# Pairing a nanobody with the FHA domain of StAR-related lipid transfer protein 9

A binder that meets the edge of a β-strand must satisfy backbone hydrogen bonds while fitting its side chains to their surroundings. On the FHA domain of human StAR-related lipid transfer protein 9, those surroundings were mixed: nonpolar side chains, which favor burial, lay near charged ones, which are costly to strip of water.

Target sequence: LKEGTTKIGRIDSDQEQDIVLQGQWIERDHCTITSACGVVVLRPARGARCTVNGREVTASCRLTQGAVITLG

Starting nanobody: EVQLVESGGGLVQPGGSLTLSCAASGSIKRIYTEAWYRQAPGKKRELVAGITSLGIRIYMDSVKGRFTISRDNAKNSVYLQMNSLRAEDTAVYYCTASFLDEETGRRHKYWGQGTLVTVSS

Backbone model:
């Protein structure tokens, strides 16, 4: 399990993004996925549309192995 | 220092299927996120799907249920299975890979050459 953070957001962010998004439902710094100490957490930005395994999430959410995330 | 080669594009009828492949070579141990983007004529390049080194799969809502991203670590390859194709899926599809340079903290993204998918009667 590789530790680190995947940054997901628009190109106009101050942050370099690993996954670049665009569209009307996409926030500047849309979300992050962080792995540390064997735990993987999705952190959506306020207002960012995200689902995890088909369920909408608005707060930090632990991810299981192989989780499927939908954006926008 | 990373090379990405896409394949599998072509002409397909609406409702058809294609599998895109992306083979990575070079300094591939440092890759931690891979993704497919597409660009249709006259439109901005957009994400289609991504996969992290942890196997987390990410889809834009427009392709959910029709496209599947997967990775074969033994072959250092990422695939995009595209089903139920529509005319609006016509685009050049690009494979990308990202890694973090731990010495500088900079993120680097590599792009393939692109493979054309045309969905037309």
């Amino acid at each position: 399990l590789k530790e680190g953070t995947t940054k997901i957001g628009r190109i106009d962010s101050d942050q370099e993004q690993d996954i670049v998004l665009q569209g009307q439902w996409i926030e500047r710094d849309h979300c992050t996925i962080t792995s540390a100490c064997g735990v993987v957490v999705l952190r959506p930005a306020r207002g960012a549309r995200c689902t995890v395994n088909g369920r909408e999430v608005t707060a930090s959410c632990r991810l299981t192995q192989g989780a499927v995330i939908t954006l926008g | 220092e990373v090379q990405l080669v896409e394949s599998g594009g072509g002409l397909v009828q609406p409702g058809g299927s294609l599998t895109l492949s992306c083979a990575a070579s070079g300094s591939i141990k440092r890759i931690y996120t891979e993704a497919w983007y597409r660009q249709a004529p006259g439109k901005k390049r957009e994400l289609v799907a991504g996969i992290t080194s942890l196997g987390i799969r990410i889809y834009m809502d427009s392709v959910k249920g029709r496209f599947t991203i997967s990775r074969d670590n033994a072959k250092n390859s990422v695939y995009l299975q595209m089903n139920s194709l529509r005319a609006e899926d016509t685009a050049v599809y690009y494979c990308t890979a990202s890694f973090l340079d731990e010495e500088t903290g900079r993120r680097h993204k590599y792009w393939g050459q692109g493979t054309l998918v045309t969905v037309s009667s």

Numbering runs sequentially along each chain, not by an antibody scheme, and residues belong to the binder unless marked as the target's. Initially, CDR2 and the adjoining framework paired with the backbone of target Ala67, Ile69 and Leu71. CDR1 lay near target Lys2, and CDR3 faced target Glu16 and Asp18.

All structures and outcomes were inferred from computer predictions, not measured. Each design was made from the best one so far, called the reference, and compared with it.

## 1. T33M and S98K

Thr33 rested against target Ile19, and Ser98 touched target Asp18 and hydrogen-bonded to its backbone. The bottom line on T33M with S98K was slightly poorer predicted binding, so the starting design remained the reference.

Met33 still met target Ile19 and Lys98 kept the backbone bond, but CDR1 lost hydrogen bonds to target Lys2 and Asp18. The longer side chains may have nudged that loop aside.

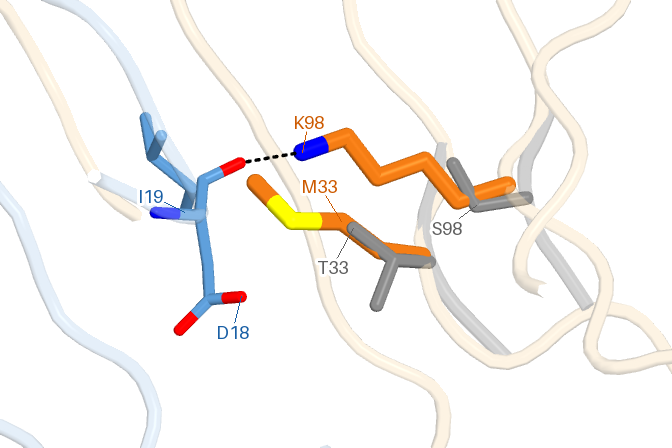
T33M and S98K near target Asp18 and Ile19, with the old binder overlaid on the new pose; old side chains are gray, new ones orange and target residues blue. These views use one predicted model apiece and draw its polar contacts as dashes; the text follows the consensus of the predictions, so the two can differ.

## 2. R57L and K109H

Arg57 paired with the target strand and lay against target Val68, while Lys109 bonded to the backbone of target Asp18. Consider R57L with K109H, which improved predicted binding and became the reference.

Leu57 kept the same contacts. His109 bonded to the backbone of target Gln17 and leaned on target Asp18, although Ser98 lost its hydrogen bond. Leucine plausibly suited the nonpolar valine, but either replacement could have supplied the gain.

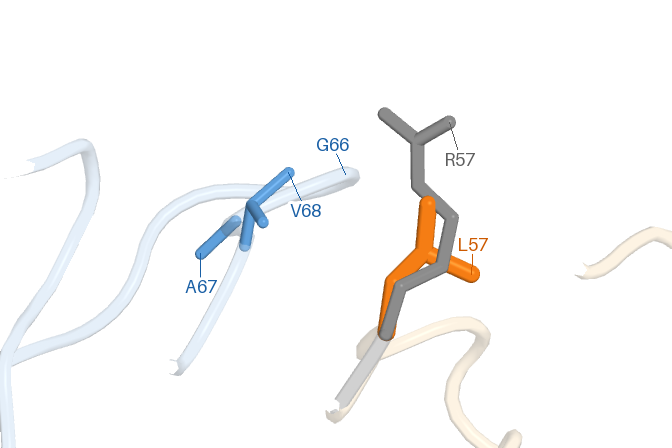
R57L beside target Gly66, Ala67 and Val68.

## 3. L54T and R106Y

Leu54 touched target Leu1 and Ser35, and Arg106 only grazed target Glu16. The predicted interface with L54T and R106Y was about as good as that of the reference, which was retained.

Thr54 met target Leu1 and Val40 and bonded through its backbone to target Gln65, while Tyr106 lay against target Glu16. These added contacts brought no evident advantage.

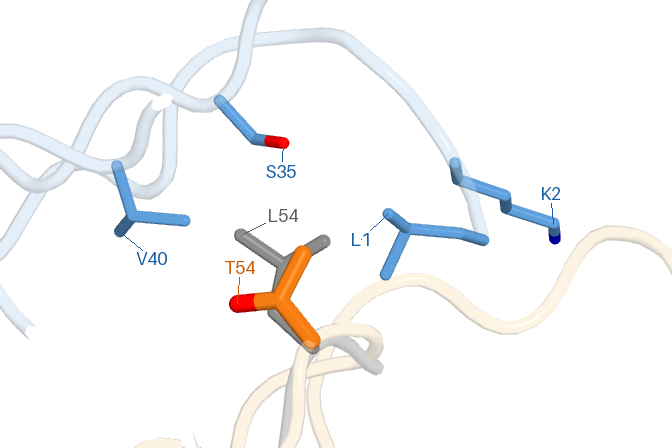
L54T among target Leu1, Lys2, Ser35 and Val40.

## 4. T33N and I58S

Thr33 contacted target Ile19, and Ile58 contacted target Leu71. Per the model, T33N with I58S probably impaired recognition severely, and the pair was discarded.

The binder could not be placed reliably, leaving no new contacts to interpret. Both replacements put more polar groups opposite nonpolar side chains, a plausible cause.

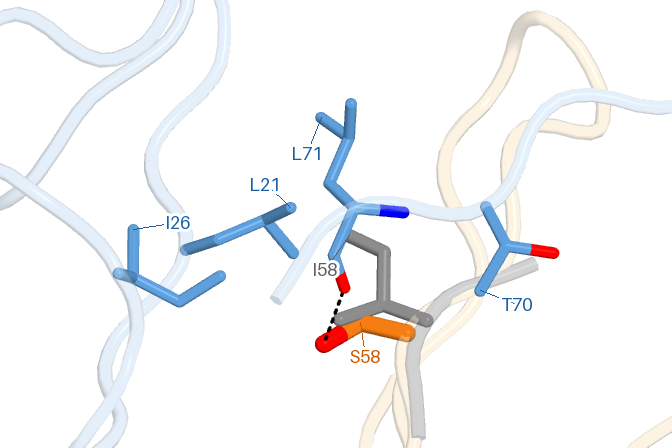
I58S with target Leu21, Ile26, Thr70 and Leu71, the old binder overlaid on the new pose.

## 5. R30L and L57W

Arg30 brushed target Lys2, and Leu57 sat against target Val68 within the paired strands. The R30L and L57W variant was predicted to bind less strongly and was not kept.

Trp57 preserved the pairing and also reached target Gly66, while Leu30 had no lasting partner. Thr33 lost contact with target Ile19, so the bulky indole may have shifted the binder, though its effect was not isolated.

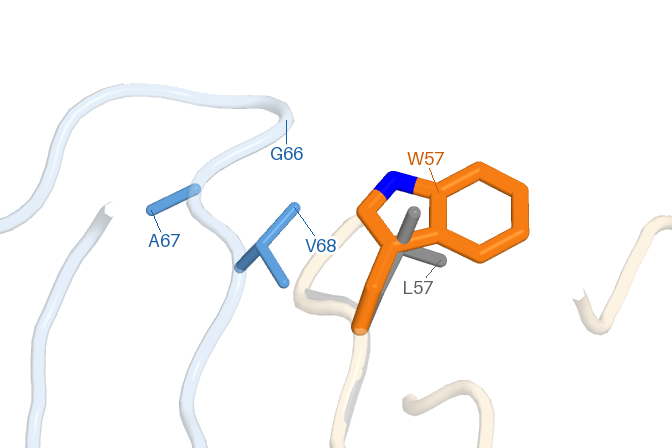
L57W beside target Gly66, Ala67 and Val68.

## 6. Y32H and H109Y

Tyr32 spread across target Lys2, Gly4, Thr5, Thr6 and Asp18, and His109 bonded to the backbone of target Gln17. On balance, Y32H with H109Y left predicted binding about the same, and the reference stood.

His32 kept tyrosine's bond to the backbone of target Thr5 and added one to target Thr6, perhaps offsetting its lost packing. Tyr109 maintained the bond to target Gln17. At each position, one hydrogen-bonding ring apparently stood in for another.

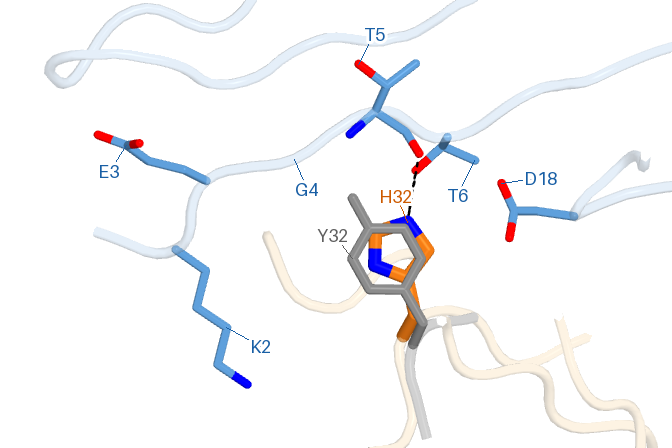
Y32H with target Lys2 through Thr6 and Asp18.

## 7. T33K and S98V

Thr33 lay on target Ile19, whereas Ser98 scarcely reached target Asp18. Consider T33K with S98V, which greatly worsened modelled binding and was dropped.

Lys33 touched target Thr6 and Ile19 and formed a salt bridge with target Asp18, while Val98 made little contact. Arg107 lost its bond to target Thr5. The salt bridge may not have repaid the cost of crowding a long, charged side chain into this spot.

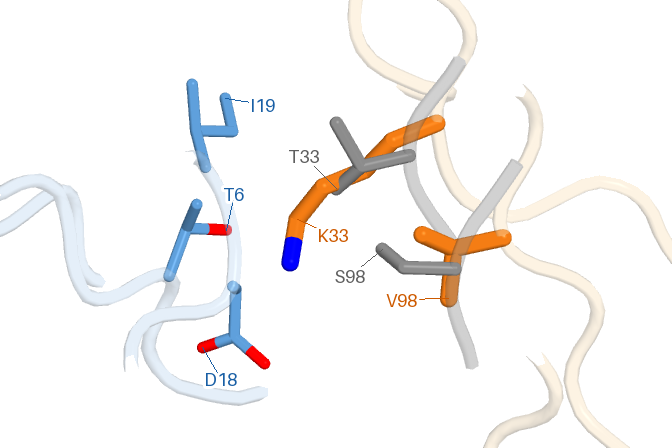
T33K and S98V near target Thr6, Asp18 and Ile19.

## 8. Y32H, T33A and S98V

Tyr32 covered the region around target Thr5, Thr33 met target Ile19, and Ser98 skimmed target Asp18. With Y32H, T33A and S98V, the predicted interface was better, and this design became the reference.

His32 hydrogen-bonded to target Thr5 and Thr6, both His32 and Val98 rested on target Asp18, and Ala33 had no consistent contact. Valine at 98 was thus acceptable here, which pointed to Lys33 as the likelier problem in design 7. Alanine may have given its neighbors room, but the three contributions were not separated.

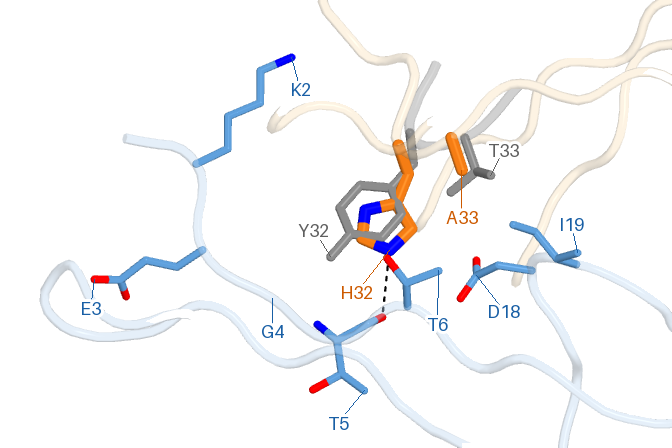
Y32H and T33A with target Lys2 through Thr6, Asp18 and Ile19.

## 9. I56M and R107Y

Ile56 nestled against target Leu63 and Ile69. Arg107 formed a salt bridge with target Asp18 and hydrogen bonds with target Thr5 and Glu16. According to the model, I56M with R107Y probably impaired recognition greatly, so neither was kept.

Met56 exchanged target Ile69 for target Leu1 and Val40. Tyr107 merely touched target Asp18, and His32 lost its bond to target Thr5. Removing a positive charge from the acidic loop was a likely cause, though methionine may have contributed.

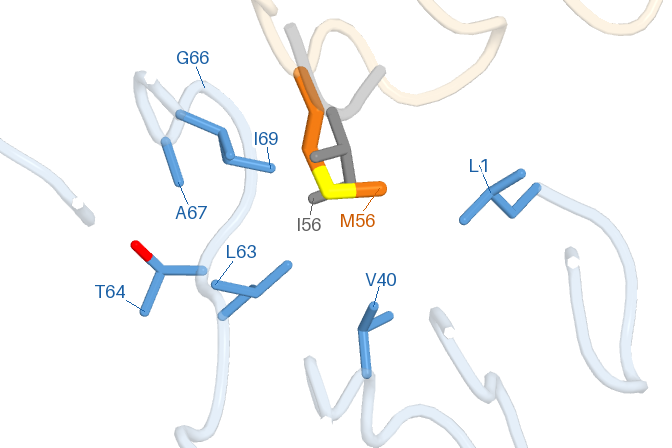
I56M among target Leu1, Val40, Leu63 and Ile69.

## 10. L57I, I58M and Y59V

Leu57 and Tyr59 paired with the target strand and touched its Val68, while Ile58 met target Leu71. The L57I, I58M and Y59V variant was expected to bind less strongly and was set aside.

The backbone pairing survived, and Met58 additionally reached target Ile8, Ile19 and Ile69. Ile57 stayed on target Val68, but Val59 touched target Thr70 instead. Losing the aromatic cover over that valine may have outweighed methionine's extra contacts.

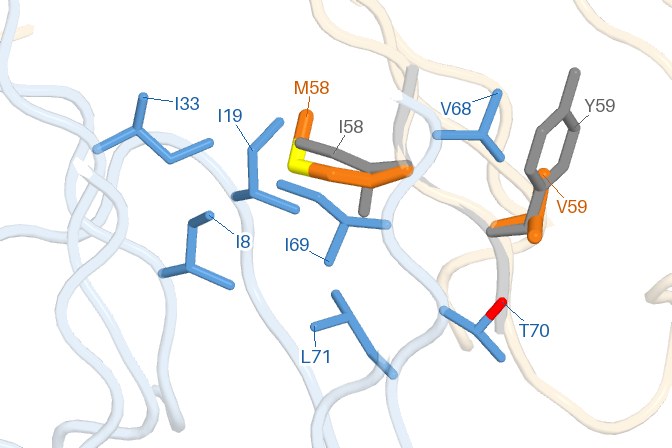
I58M and Y59V with target Ile8, Ile19, Ile33 and Val68 through Leu71.

## 11. R107Y and H109N

Arg107 and His109 together engaged target Glu16, Gln17 and Asp18. The bottom line on R107Y with H109N was far poorer predicted binding, leaving the reference unchanged.

No dependable arrangement of the complex emerged. Tyr107 had now appeared in two large losses with different partners, strengthening the inference that arginine mattered there.

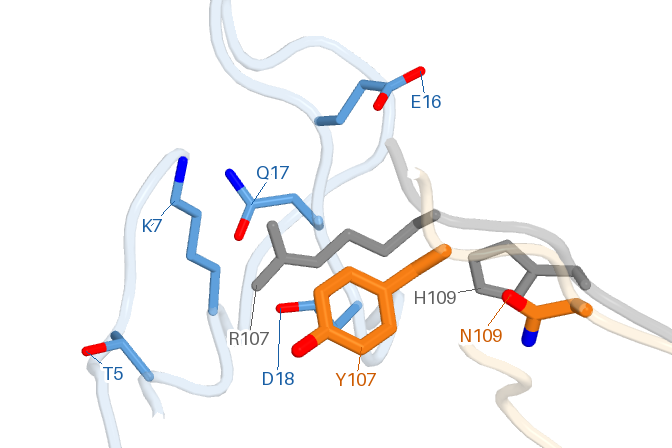
R107Y and H109N with target Thr5, Lys7, Glu16, Gln17 and Asp18.

## 12. I56L, R107K and H109L

Ile56 touched target Leu63 and Ile69, Arg107 spanned target Thr5, Lys7, Glu16 and Asp18, and His109 bonded to target Gln17. Consider I56L, R107K and H109L, which together made computed binding much worse and were discarded.

Leu56 met target Ile33, Leu63 and Ala67. Lys107 retained the salt bridge and the bond to target Thr5 but lost target Glu16, and Leu109 found no stable partner. Keeping the charge apparently could not make up for a thinner set of hydrogen bonds to the loop.

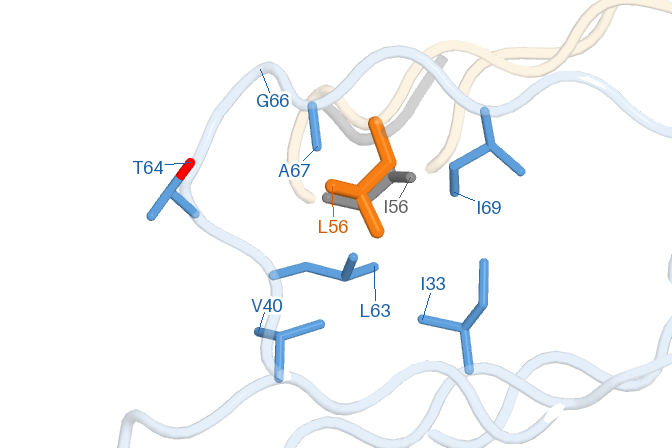
I56L among target Ile33, Val40, Leu63, Ala67 and Ile69.

## 13. K29S, F99V and L100E

Lys29 bonded through its backbone to target Lys2, Phe99 had no regular target contact, and Leu100 grazed target Thr5. The predicted interface with K29S, F99V and L100E roughly equalled that of the reference, which stayed in place.

Ser29 kept the backbone bond, and neither Val99 nor Glu100 engaged the target steadily. These side chains probably contributed little to the interface.

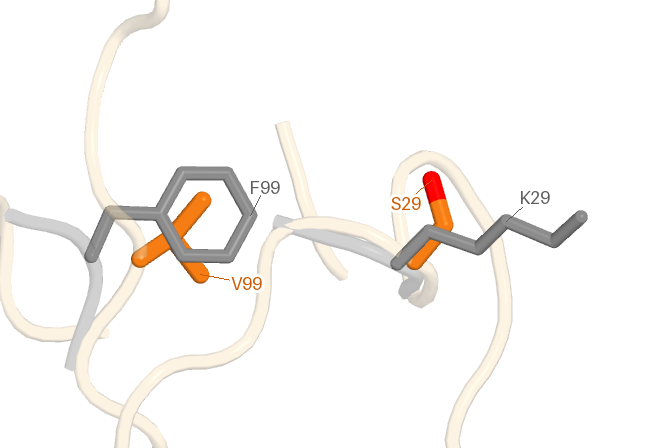
K29S and F99V, with no target residue near enough to be drawn.

## 14. V98L and R107K

Val98 rested on target Asp18, the salt-bridge partner of Arg107. Per the model, V98L with R107K probably impaired recognition, and the pair was not carried forward.

Both new residues still contacted target Asp18, but Lys107 again missed target Glu16, and His32 lost its contacts with target Thr5 and Asp18. Lysine may have been too narrow a substitute for arginine, or the larger leucine may have crowded His32.

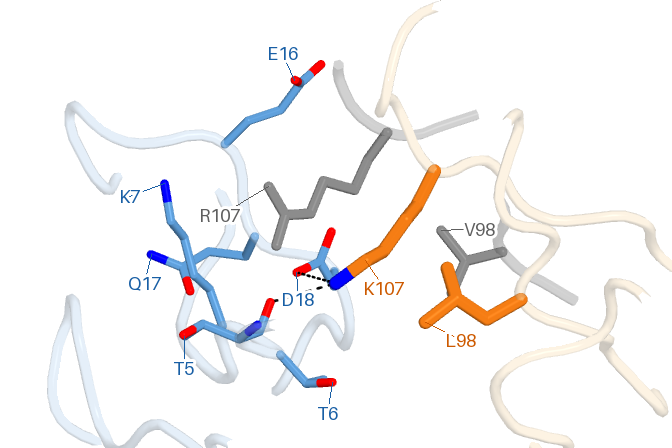
R107K and V98L with target Thr5 through Lys7 and Glu16 through Asp18.

## 15. L54V and V98R

Leu54 touched target Leu1, and Val98 touched target Asp18. The L54V and V98R variant was predicted to bind far less strongly and was dropped.

Val54 added contacts with target Ser35, Val40 and Gln65, and Arg98 bonded to the backbone of target Gln17 and Asp18 without forming a salt bridge. Meanwhile, Asp61 lost its backbone pairing with target Leu71. Since similarly shaped threonine had seemed tolerable at 54, the likelier explanation was that accommodating arginine displaced the binder.

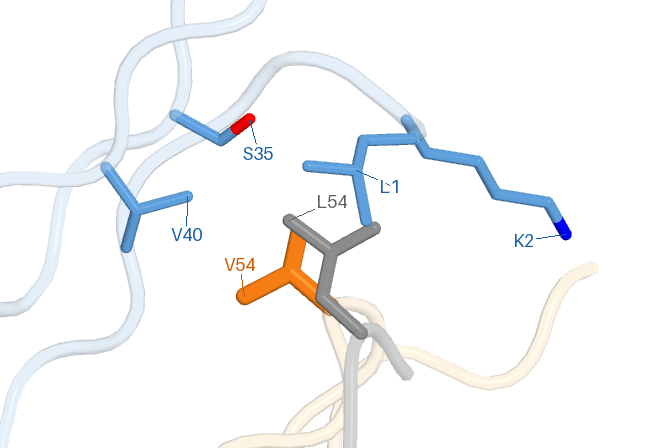
L54V among target Leu1, Lys2, Ser35 and Val40.

## 16. V98L and H109K

Val98 and His109 both lay against target Asp18, with His109 also bonding to target Gln17. The net result of V98L with H109K was much poorer predicted binding, and the reference held.

The modelled placement was too uncertain for contacts to explain the loss. Lys109 had been compatible with the starting interface, so the trouble may have come from Leu98 or from the combination.

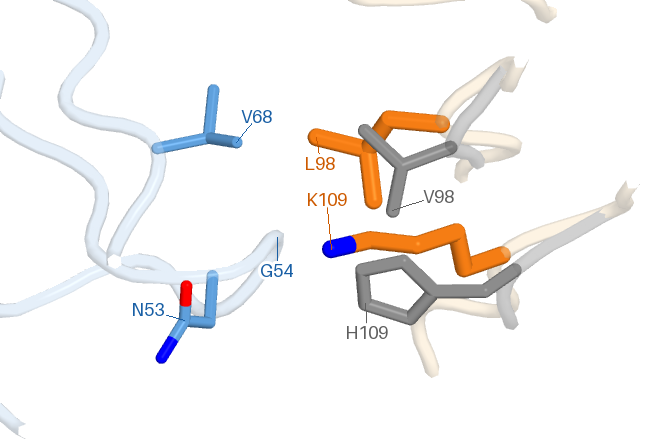
H109K and V98L with target Asn53, Gly54 and Val68, the old binder overlaid on the new pose.

## 17. I31Y and E102H

Ile31 made only glancing contact with target Lys2, as did Glu102 with target Glu3. Consider I31Y with E102H, which left predicted binding essentially alone and did not replace the reference.

Tyr31 had no persistent contact. His102 bonded to the backbone of target Glu3, while Arg107 lost its bond to target Glu16, so gain and loss may have cancelled.

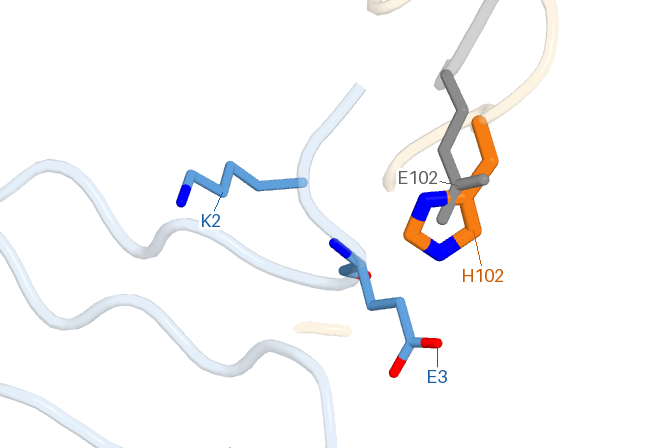
E102H near target Lys2 and Glu3.

## 18. A33V and L54H

Ala33 lacked a steady partner, and Leu54 touched target Leu1. The predicted interface with A33V and L54H was better than that of the reference, and both replacements were kept.

Val33 fitted against target Thr6, Asp18 and Ile19. His54 bonded to the backbone of target Lys2 and lay against target Lys2 and Ser35. Valine plausibly filled space without burying a charge, while histidine added a polar link, and either could account for the gain.

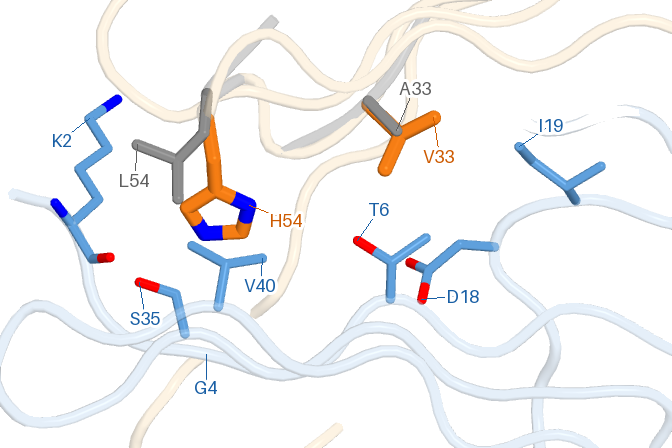
L54H and A33V with target Lys2, Thr6, Asp18, Ile19 and Ser35.

## The final design and what this target favored

Design 18 was the best overall, with a confidently modelled interface and far better predicted binding than the start. It carried Y32H, T33V, L54H, R57L, S98V and K109H.

Final sequence: EVQLVESGGGLVQPGGSLTLSCAASGSIKRIHVEAWYRQAPGKKRELVAGITSHGILIYMDSVKGRFTISRDNAKNSVYLQMNSLRAEDTAVYYCTAVFLDEETGRRHHYWGQGTLVTVSS

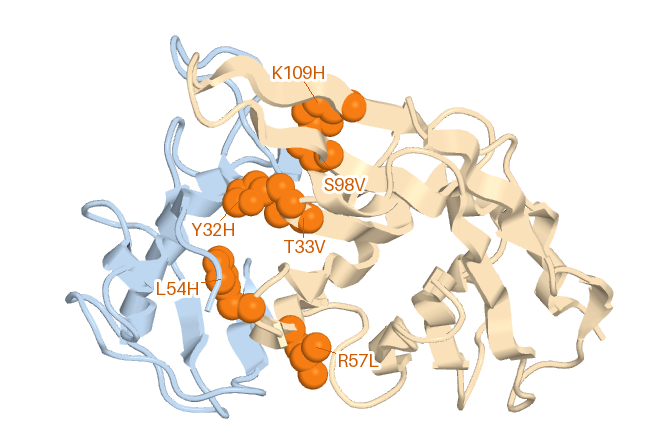
The whole final complex, with the target pale blue, the binder pale orange and side chains that differ from the start as orange spheres.

The predictions favored preserving the backbone pairing of binder positions 55, 57, 59 and 61 with the target stretch from Gly66 to Leu71. Nonpolar packing by Ile56, Leu57, Ile58 and Tyr59 supported it, while framework Tyr37, Lys44, Arg45 and Leu47 met target Ile19 through Gln22.

At the target's acidic loop, they favored arginine at 107, a hydrogen-bonding ring such as histidine at 109, and compact valine at 98. Nearby, the preferred designs had a small nonpolar residue at 33 and a ring able to bond to the target backbone at 32. Histidine offered a similar bond at the more tolerant position 54. Replacements at 29, 31, 99, 100, 102 and 106 made little predicted difference.

The predictions disfavored designs with long or strongly polar residues at 33, anything tried at 98 that was larger than valine, tyrosine or lysine at 107, tryptophan at 57, or serine at 58. Because replacements always came in groups, these preferences remained inferences. Extra contacts alone were a poor guide, especially when they came at the expense of the strand pairing or the network around target Asp18.